A glutamate juts from a helix of the target, a UPF0033 domain-containing protein from Alphaproteobacteria, into the CDR2 loop of a 121-residue nanobody. Every structure and binding outcome here comes from prediction, and nothing has been measured.

Target: MLGYPSKLDAEQLDLDLKGLKCPITILQTKKVLREMNVGELVKVQATDPATVRDFKLLCKTGGHKLLSSSDLDGVFTFVIKKGE

Starting nanobody: QVQLQESGGGLEQPGGSLRLSCATSGVNIIILTMGWYRQAPGKQRELVATFRYNGRAAYADFVEGRFTISRDNAKNTVYLQMNGLRPEDTAVYYCHAEVVDLSTQKLYNYWGQGTQVTVSS

Computed backbone of the complex, before any changes:
């Protein structure tokens, strides 16, 4: 199973972090965001409950926009817009 | 235990082609990124091609569009298609992976044993 995002020509990436736990979830998401252009989107999936609070904080401190956050049967899905 | 196994090396003529493969074995792991490096005699190991964290391929300048990295996620395998081979491409080619062991949640770097590519002069 590969944990890096599926690359598309569109503005949205997919990042699968299911099975990973803090701090790898935060670190991997930061690495992906650093390589993104401003305004691009990444859809992140995770199973570590800490990601709900951690990704809110990551986006606030990093200047990114958390556009959505959902939970379906222990799989959390986040959509993050790369900020400045 | 994670193991990376390269294959596809060999002897080629200038202008020829080879396709390298790197298969990853292991259980309860997540591969974060994979790439290809090479080492010629008397030189330091250098990057050839890699998938970056955003999933985009990146290449060393000397590749000059001749090599293409690709992957088959179902097989946990990464490939390097090498076209337009030159004598200066002669080296041992190594696969590298950044891998998380899910049982420990620790990140490890793994290297294959290498596959020899030789391009006659």
């Amino acid at each position: 199973m590969l944990g890096y995002p599926s690359k598309l020509d569109a503005e949205q990436l997919d990042l699968d972090l299911k099975g990973l736990k803090c701090p790898i979830t935060i670190l991997q998401t930061k690495k992906v965001l650093r390589e993104m252009n401003v305004g691009e989107l990444v859809k992140v999936q995770a199973t570590d409950p800490a990601t709900v609070r951690d990704f809110k904080l990551l986006c606030k401190t990093g200047g990114h926009k958390l556009l959505s956050s959902s939970d379906l049967d222990g799989v959390f899905t986040f959509v993050i817009k790369k900020g400045e | 235990q994670v193991q990376l196994q390269e294959s596809g090396g060999g002897l080629e003529q200038p202008g020829g082609s080879l396709r390298l493969s790197c298969a990853t074995s292991g259980v309860n792991i997540i591969i974060l990124t994979m790439g290809w490096y090479r080492q010629a005699p008397g030189k330091q190991r250098e990057l050839v091609a890699t998938f970056r964290y955003n999933g985009r391929a990146a290449y060393a300048d000397f590749v000059e569009g001749r090599f293409t990295i690709s992957r088959d996620n179902a097989k946990n395998t990464v490939y390097l298609q090498m076209n337009g081979l030159r004598p200066e491409d002669t080296a041992v080619y190594y696969c590298h992976a950044e891998v998380v062991d899910l049982s420990t949640q620790k990140l490890y770097n793994y290297w294959g044993q290498g596959t020899q590519v030789t391009v006659s002069s």

Numbering runs sequentially along each chain, not by an antibody scheme. The glutamate is the target's Glu35. Initially, CDR1 lies along the target's N-terminus, Leu20 and Gln28, while CDR3 covers its Gly19–Lys21 loop and Ile24. Changes are always to the binder, and the starting design is the first lead.

## Leucine at 53

With leucine in place of Tyr53, the predicted grip on the target is looser, and the lead stands. This CDR2 tyrosine rests against the target's Lys31 and Glu35, and its backbone hydrogen-bonds to Glu35. The leucine variant has no reliable pose, so the cause is unclear.

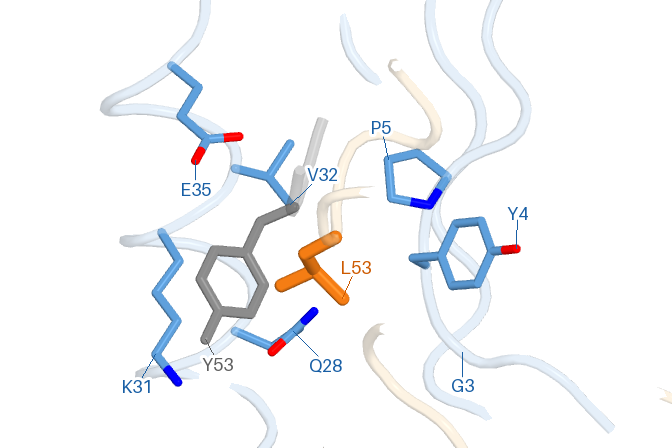
Leucine in place of Tyr53, overlaid on the earlier pose, with the old side chain gray, the new one orange and target residues, including Lys31 and Glu35, blue. Only one of the repeated predictions is pictured each time, with dashes for its possible hydrogen bonds; some don't hold up in repeat predictions, and the text doesn't count them.

## Tyrosine at 32, arginine at 53

For tyrosine in place of Leu32 and arginine in place of Tyr53, modelling gives severely impaired binding, and neither is kept. In the lead, CDR1's Leu32 touches the target's Gln28. The ring might crowd that spot, or arginine might repel the target's Lys31, but with two changes and no dependable pose, both are guesses.

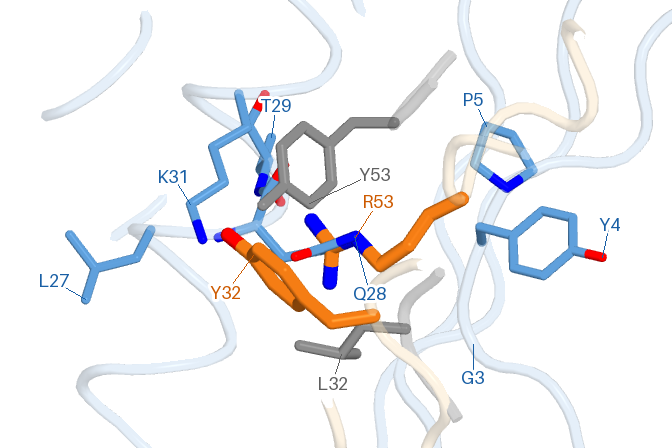
Tyr32 and Arg53 overlaid on the earlier pose, near the target's Gln28 and Lys31.

## Tyrosine at 30

The binder with tyrosine in place of Ile30 is predicted to outbind the current lead, and replaces it. Isoleucine at this CDR1 position reaches only the target's Leu20. Tyrosine keeps that contact, extends to the target's Met1, Gly3, Asp16 and Leu17, and hydrogen-bonds to the Asp16 backbone. A broad ring with a polar tip seems to suit this mix of nonpolar side chains and exposed backbone.

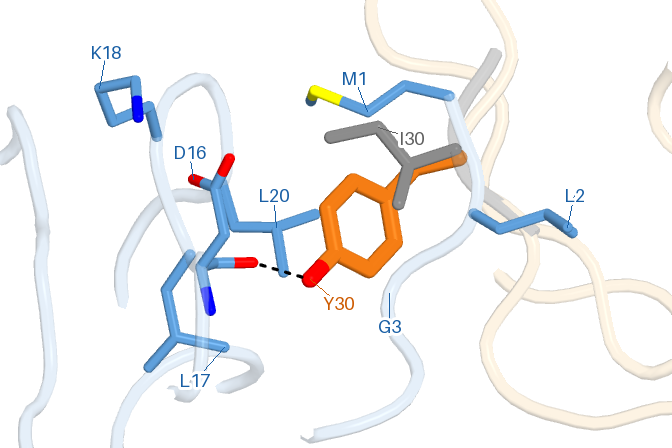
Tyrosine in place of Ile30, among the target's Met1, Gly3, Asp16, Leu17 and Leu20.

## Serine at 54

Serine in place of Asn54 is expected to bind more tightly, and joins Tyr30 in the lead. Both residues hydrogen-bond through their backbone to the target's Glu35, but the asparagine side chain bonds to that residue's backbone, whereas serine's engages its side chain. A short hydroxyl is a natural partner for a carboxylate, which may explain the gain. Elsewhere, the binder's Arg56 picks up the target's Leu13, while CDR1 loses some N-terminal contacts.

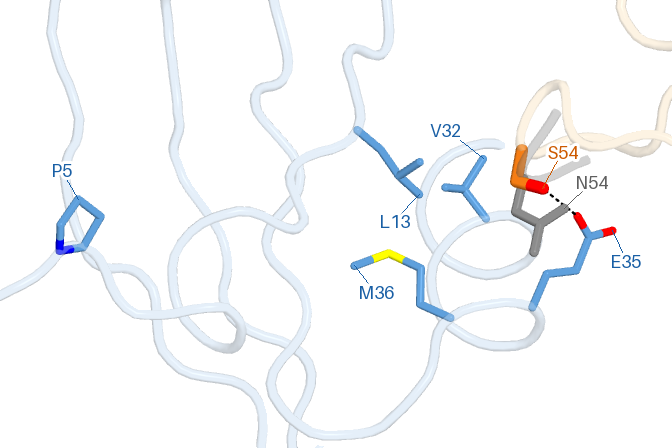
Serine in place of Asn54, beside the target's Glu35.

## Tyrosine at 56

Tyrosine in place of Arg56 loosens the computed grip, and is dropped. This CDR2 arginine lies against the target's Leu13 and forms a salt bridge with its Glu40. Tyrosine keeps Leu13 and hydrogen-bonds to the target's Lys7, and CDR1 regains some N-terminal contacts. Apparently these do not repay the lost charge pair.

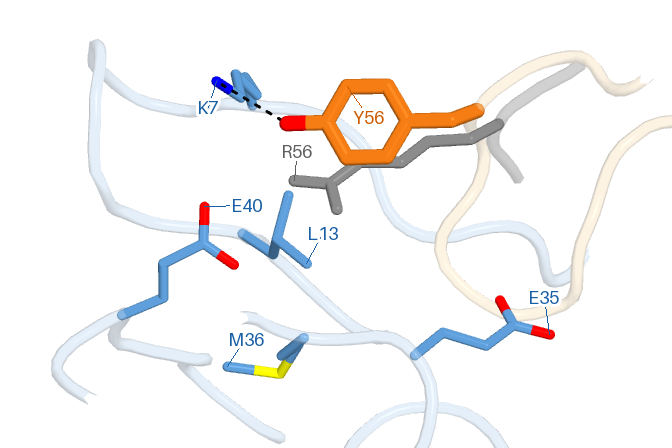
Tyrosine in place of Arg56, with the target's Lys7, Leu13 and Glu40.

## Leucine at 30, serine at 52

With leucine in place of Tyr30 and serine in place of Arg52, modelled binding is badly impaired, so the lead stays. Leucine touches the target's Leu2, Gly3 and Leu20 but gives up Asp16 and its hydrogen bond. In CDR2, serine exchanges arginine's packing against the target's Glu35 for a hydrogen bond. Losing the tyrosine is a plausible cause, though the pair cannot be separated.

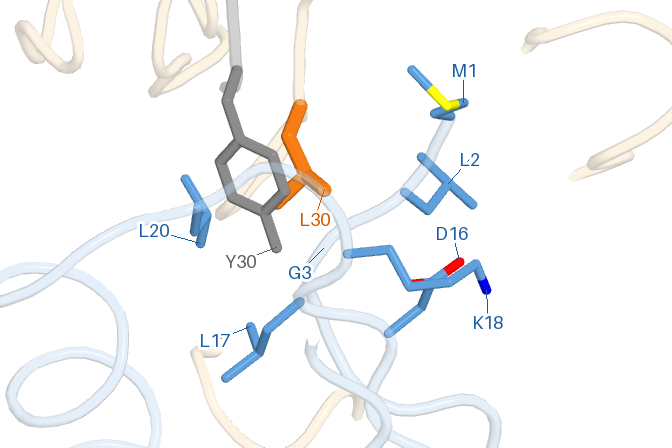
Leucine in place of Tyr30, near the target's Leu2, Gly3, Asp16 and Leu20.

## Serine at 53, glycine at 105

The variant with serine in place of Tyr53 and glycine in place of Gln105 falls far short of the current lead in prediction, and is set aside. In the lead, CDR3's Gln105 lies across the target's Leu20 and Lys21 and hydrogen-bonds to the backbone of Gly19 and Lys21. The variant cannot be placed convincingly, and either change could be responsible.

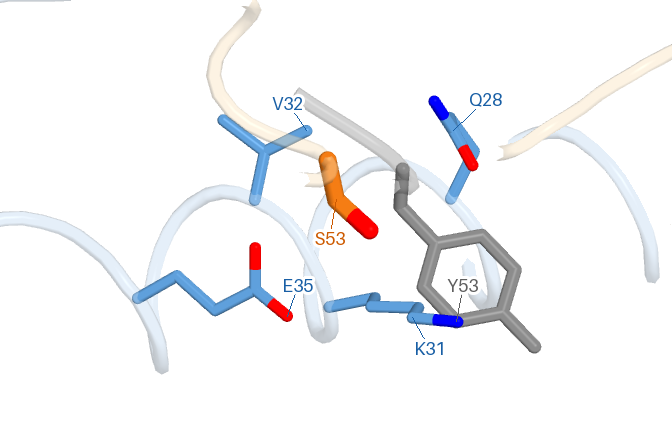
Serine in place of Tyr53, with the target's Lys31 and Glu35.

## Glycine at 105

Glycine in place of Gln105, alone, is predicted to bind far less tightly, and is discarded. Again no trustworthy pose emerges. Glycine has no side chain to bond to the target's loop, and this change suffices to account for the previous result, leaving Ser53 unjudged.

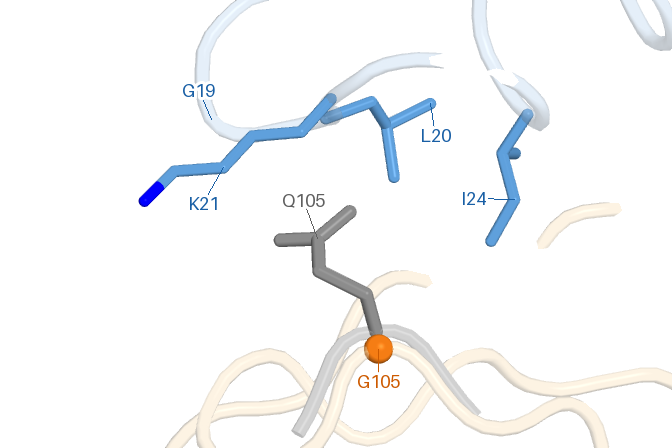
Glycine in place of Gln105, overlaid on the earlier pose by the target's Gly19, Leu20 and Lys21.

## Glutamate at 105

Glutamate in place of Gln105 gives a much looser predicted grip, so glutamine stays. The pose is uncertain, but the chemistry is suggestive. Glutamate has nearly the same shape, yet cannot donate hydrogen bonds to backbone carbonyls as an amide can. The target's nearby Lys21 apparently does not compensate.

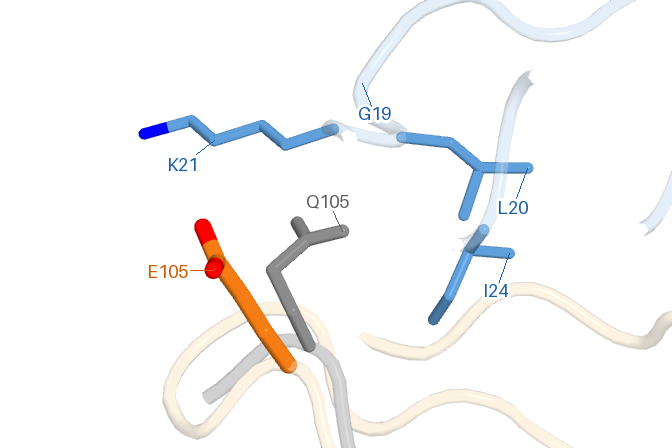
Glutamate in place of Gln105, overlaid on the earlier pose by the target's Gly19 and Lys21.

## Alanine at 53

For alanine in place of Tyr53, computed binding is essentially unaltered, and the lead keeps tyrosine. Alanine still touches the target's Lys31 and retains the backbone bond to Glu35, although the binder's Leu102 slips off the target's Leu20. The ring appears dispensable, so its absence alone is unlikely to explain the leucine result.

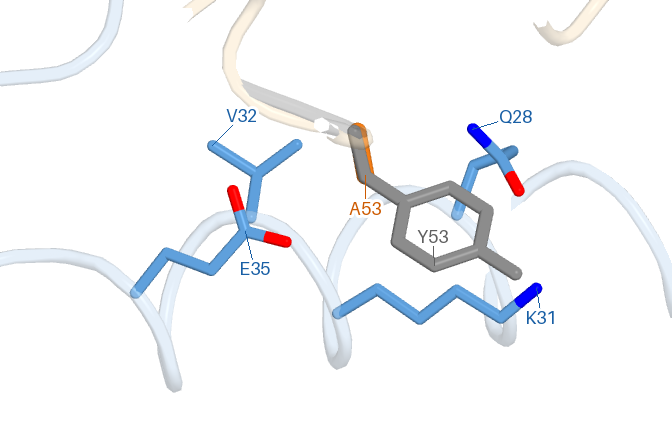
Alanine in place of Tyr53, beside the target's Lys31 and Glu35.

## Tryptophan at 53

The binder with tryptophan in place of Tyr53 is predicted to underperform the current lead, and goes no further. Tryptophan keeps tyrosine's contacts and adds the target's Gln28, but the pose shifts. The binder's Ile31 gains N-terminal contacts while its Arg56 leaves the target's Leu13. Perhaps the larger ring fits only by displacing the binder.

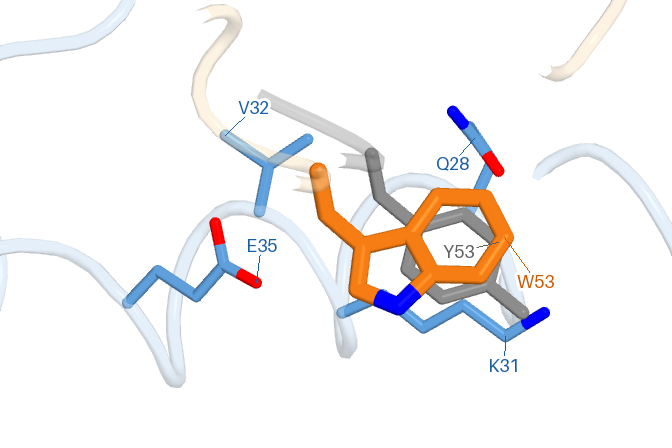
Tryptophan in place of Tyr53, with the target's Gln28, Lys31 and Glu35.

## Arginine at 54, alanine at 100

With arginine in place of Ser54 and alanine in place of Val100, expected binding is far weaker, and both are dropped. Arginine removes the hydroxyl serving the target's Glu35, while alanine shortens a CDR3 side chain seated on the target's Leu20 and Ile24. Either could matter, and there is no credible pose to inspect.

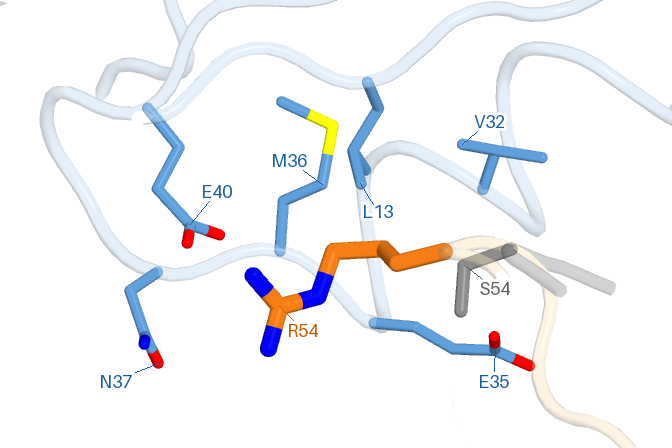
Arginine in place of Ser54, overlaid on the earlier pose near the target's Glu35 and Glu40.

## Aspartate at 98, leucine at 105

Aspartate in place of Glu98 with leucine in place of Gln105 greatly loosens the modelled grip, and the lead holds. The binder's Glu98, in CDR3, only grazes the target's Lys31. The pose is unresolved and neither change is isolated, but leucine, like glycine and glutamate, lacks the amide that bonds to the target's loop.

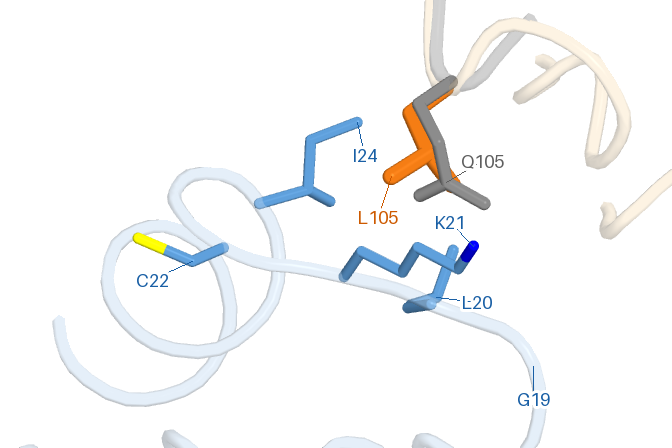
Leucine in place of Gln105, overlaid on the earlier pose by the target's Gly19, Leu20 and Lys21.

## Isoleucine at 53

Modelling isoleucine in place of Tyr53 gives impaired binding, so tyrosine remains. The binder shifts, bringing isoleucine against the target's Leu15 and Gln28 and away from Lys31 and Glu35. The binder's Tyr30, Ser54 and Leu102 also lose packing. Since leucine fares poorly too, branched aliphatic side chains may sit awkwardly here.

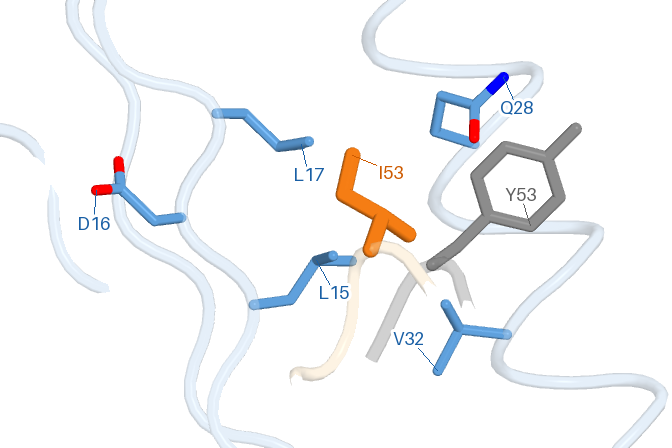
Isoleucine in place of Tyr53, with the old binder overlaid on the new pose, near the target's Leu15 and Gln28.

## Lysine at 52

The binder with lysine in place of Arg52 matches the current lead in prediction, and arginine is retained. Both long, positive side chains lie against the target's Glu35, so the guanidinium group seems to add nothing special.

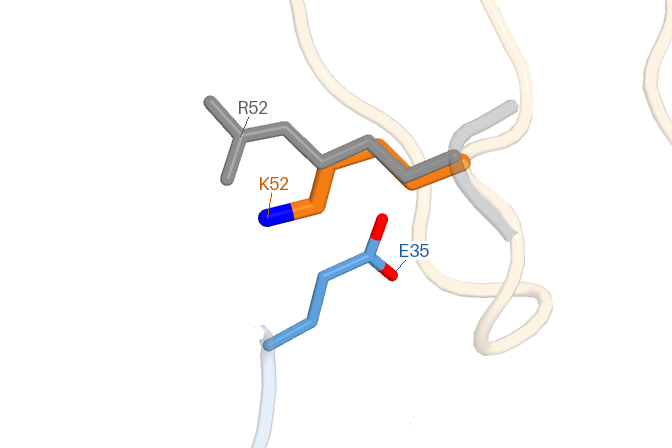
Lysine in place of Arg52, beside the target's Glu35.

## Isoleucine at 32, serine at 33

With isoleucine in place of Leu32 and serine in place of Thr33, predicted binding is tighter, and this variant becomes the lead. Isoleucine keeps the contact with the target's Gln28, and serine brushes its Tyr4, where threonine had no consistent partner. The pose shifts: the binder's Ile29 forms a backbone hydrogen bond with the target's Met1, and Tyr30 trades packing on the target's Asp16 for Met1 and Leu17. The binder's Arg56 loses both Leu13 and the Glu40 salt bridge on the target. The gain may come from reseating CDR1, and neither change can be credited alone.

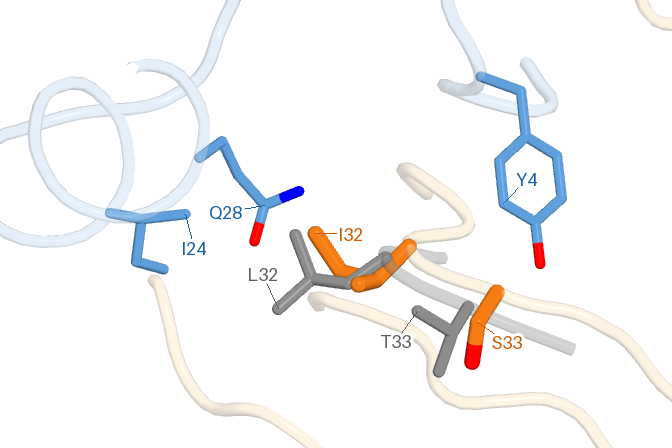
Ile32 and Ser33, with the target's Tyr4, Ile24 and Gln28.

## What the target wants

The best design overall carries Tyr30, Ile32, Ser33 and Ser54. It has a confidently modelled interface and is predicted to bind far better than the start.

Final nanobody: QVQLQESGGGLEQPGGSLRLSCATSGVNIYIISMGWYRQAPGKQRELVATFRYSGRAAYADFVEGRFTISRDNAKNTVYLQMNGLRPEDTAVYYCHAEVVDLSTQKLYNYWGQGTQVTVSS

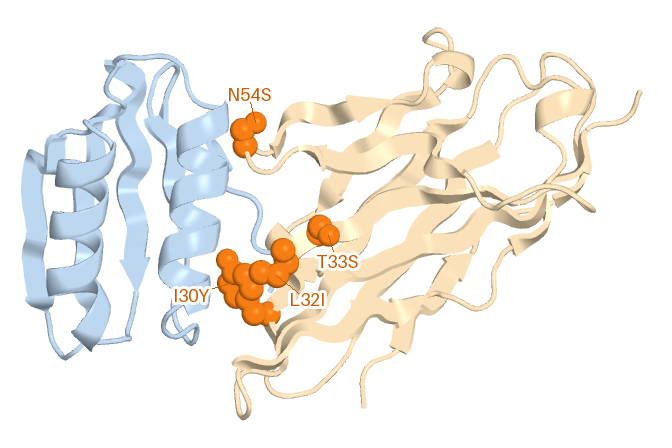
The final complex, with the target pale blue, the binder pale orange and the changed side chains as orange spheres.

Around the target's Leu20, the predictions favor tyrosine at binder position 30, reaching the Asp16 backbone, and glutamine at 105, bonding to the Gly19–Lys21 loop. The binder's Val100 and Leu102 add nonpolar cover, though neither is tested alone. The target's N-terminus is held by backbone bonds from CDR1, with help from framework residues Arg71, Asn73 and Asn76, and Ile32 with Ser33 is favored as a pair.

At the target's Glu35, the predictions favor a small hydroxyl at binder position 54, accept arginine or lysine at 52, and accept tyrosine or alanine at 53. They prefer arginine to tyrosine at 56, although its salt bridge is absent from the final pose. They argue against leucine, isoleucine or tryptophan at 53 and, most strongly, against giving up the amide at 105.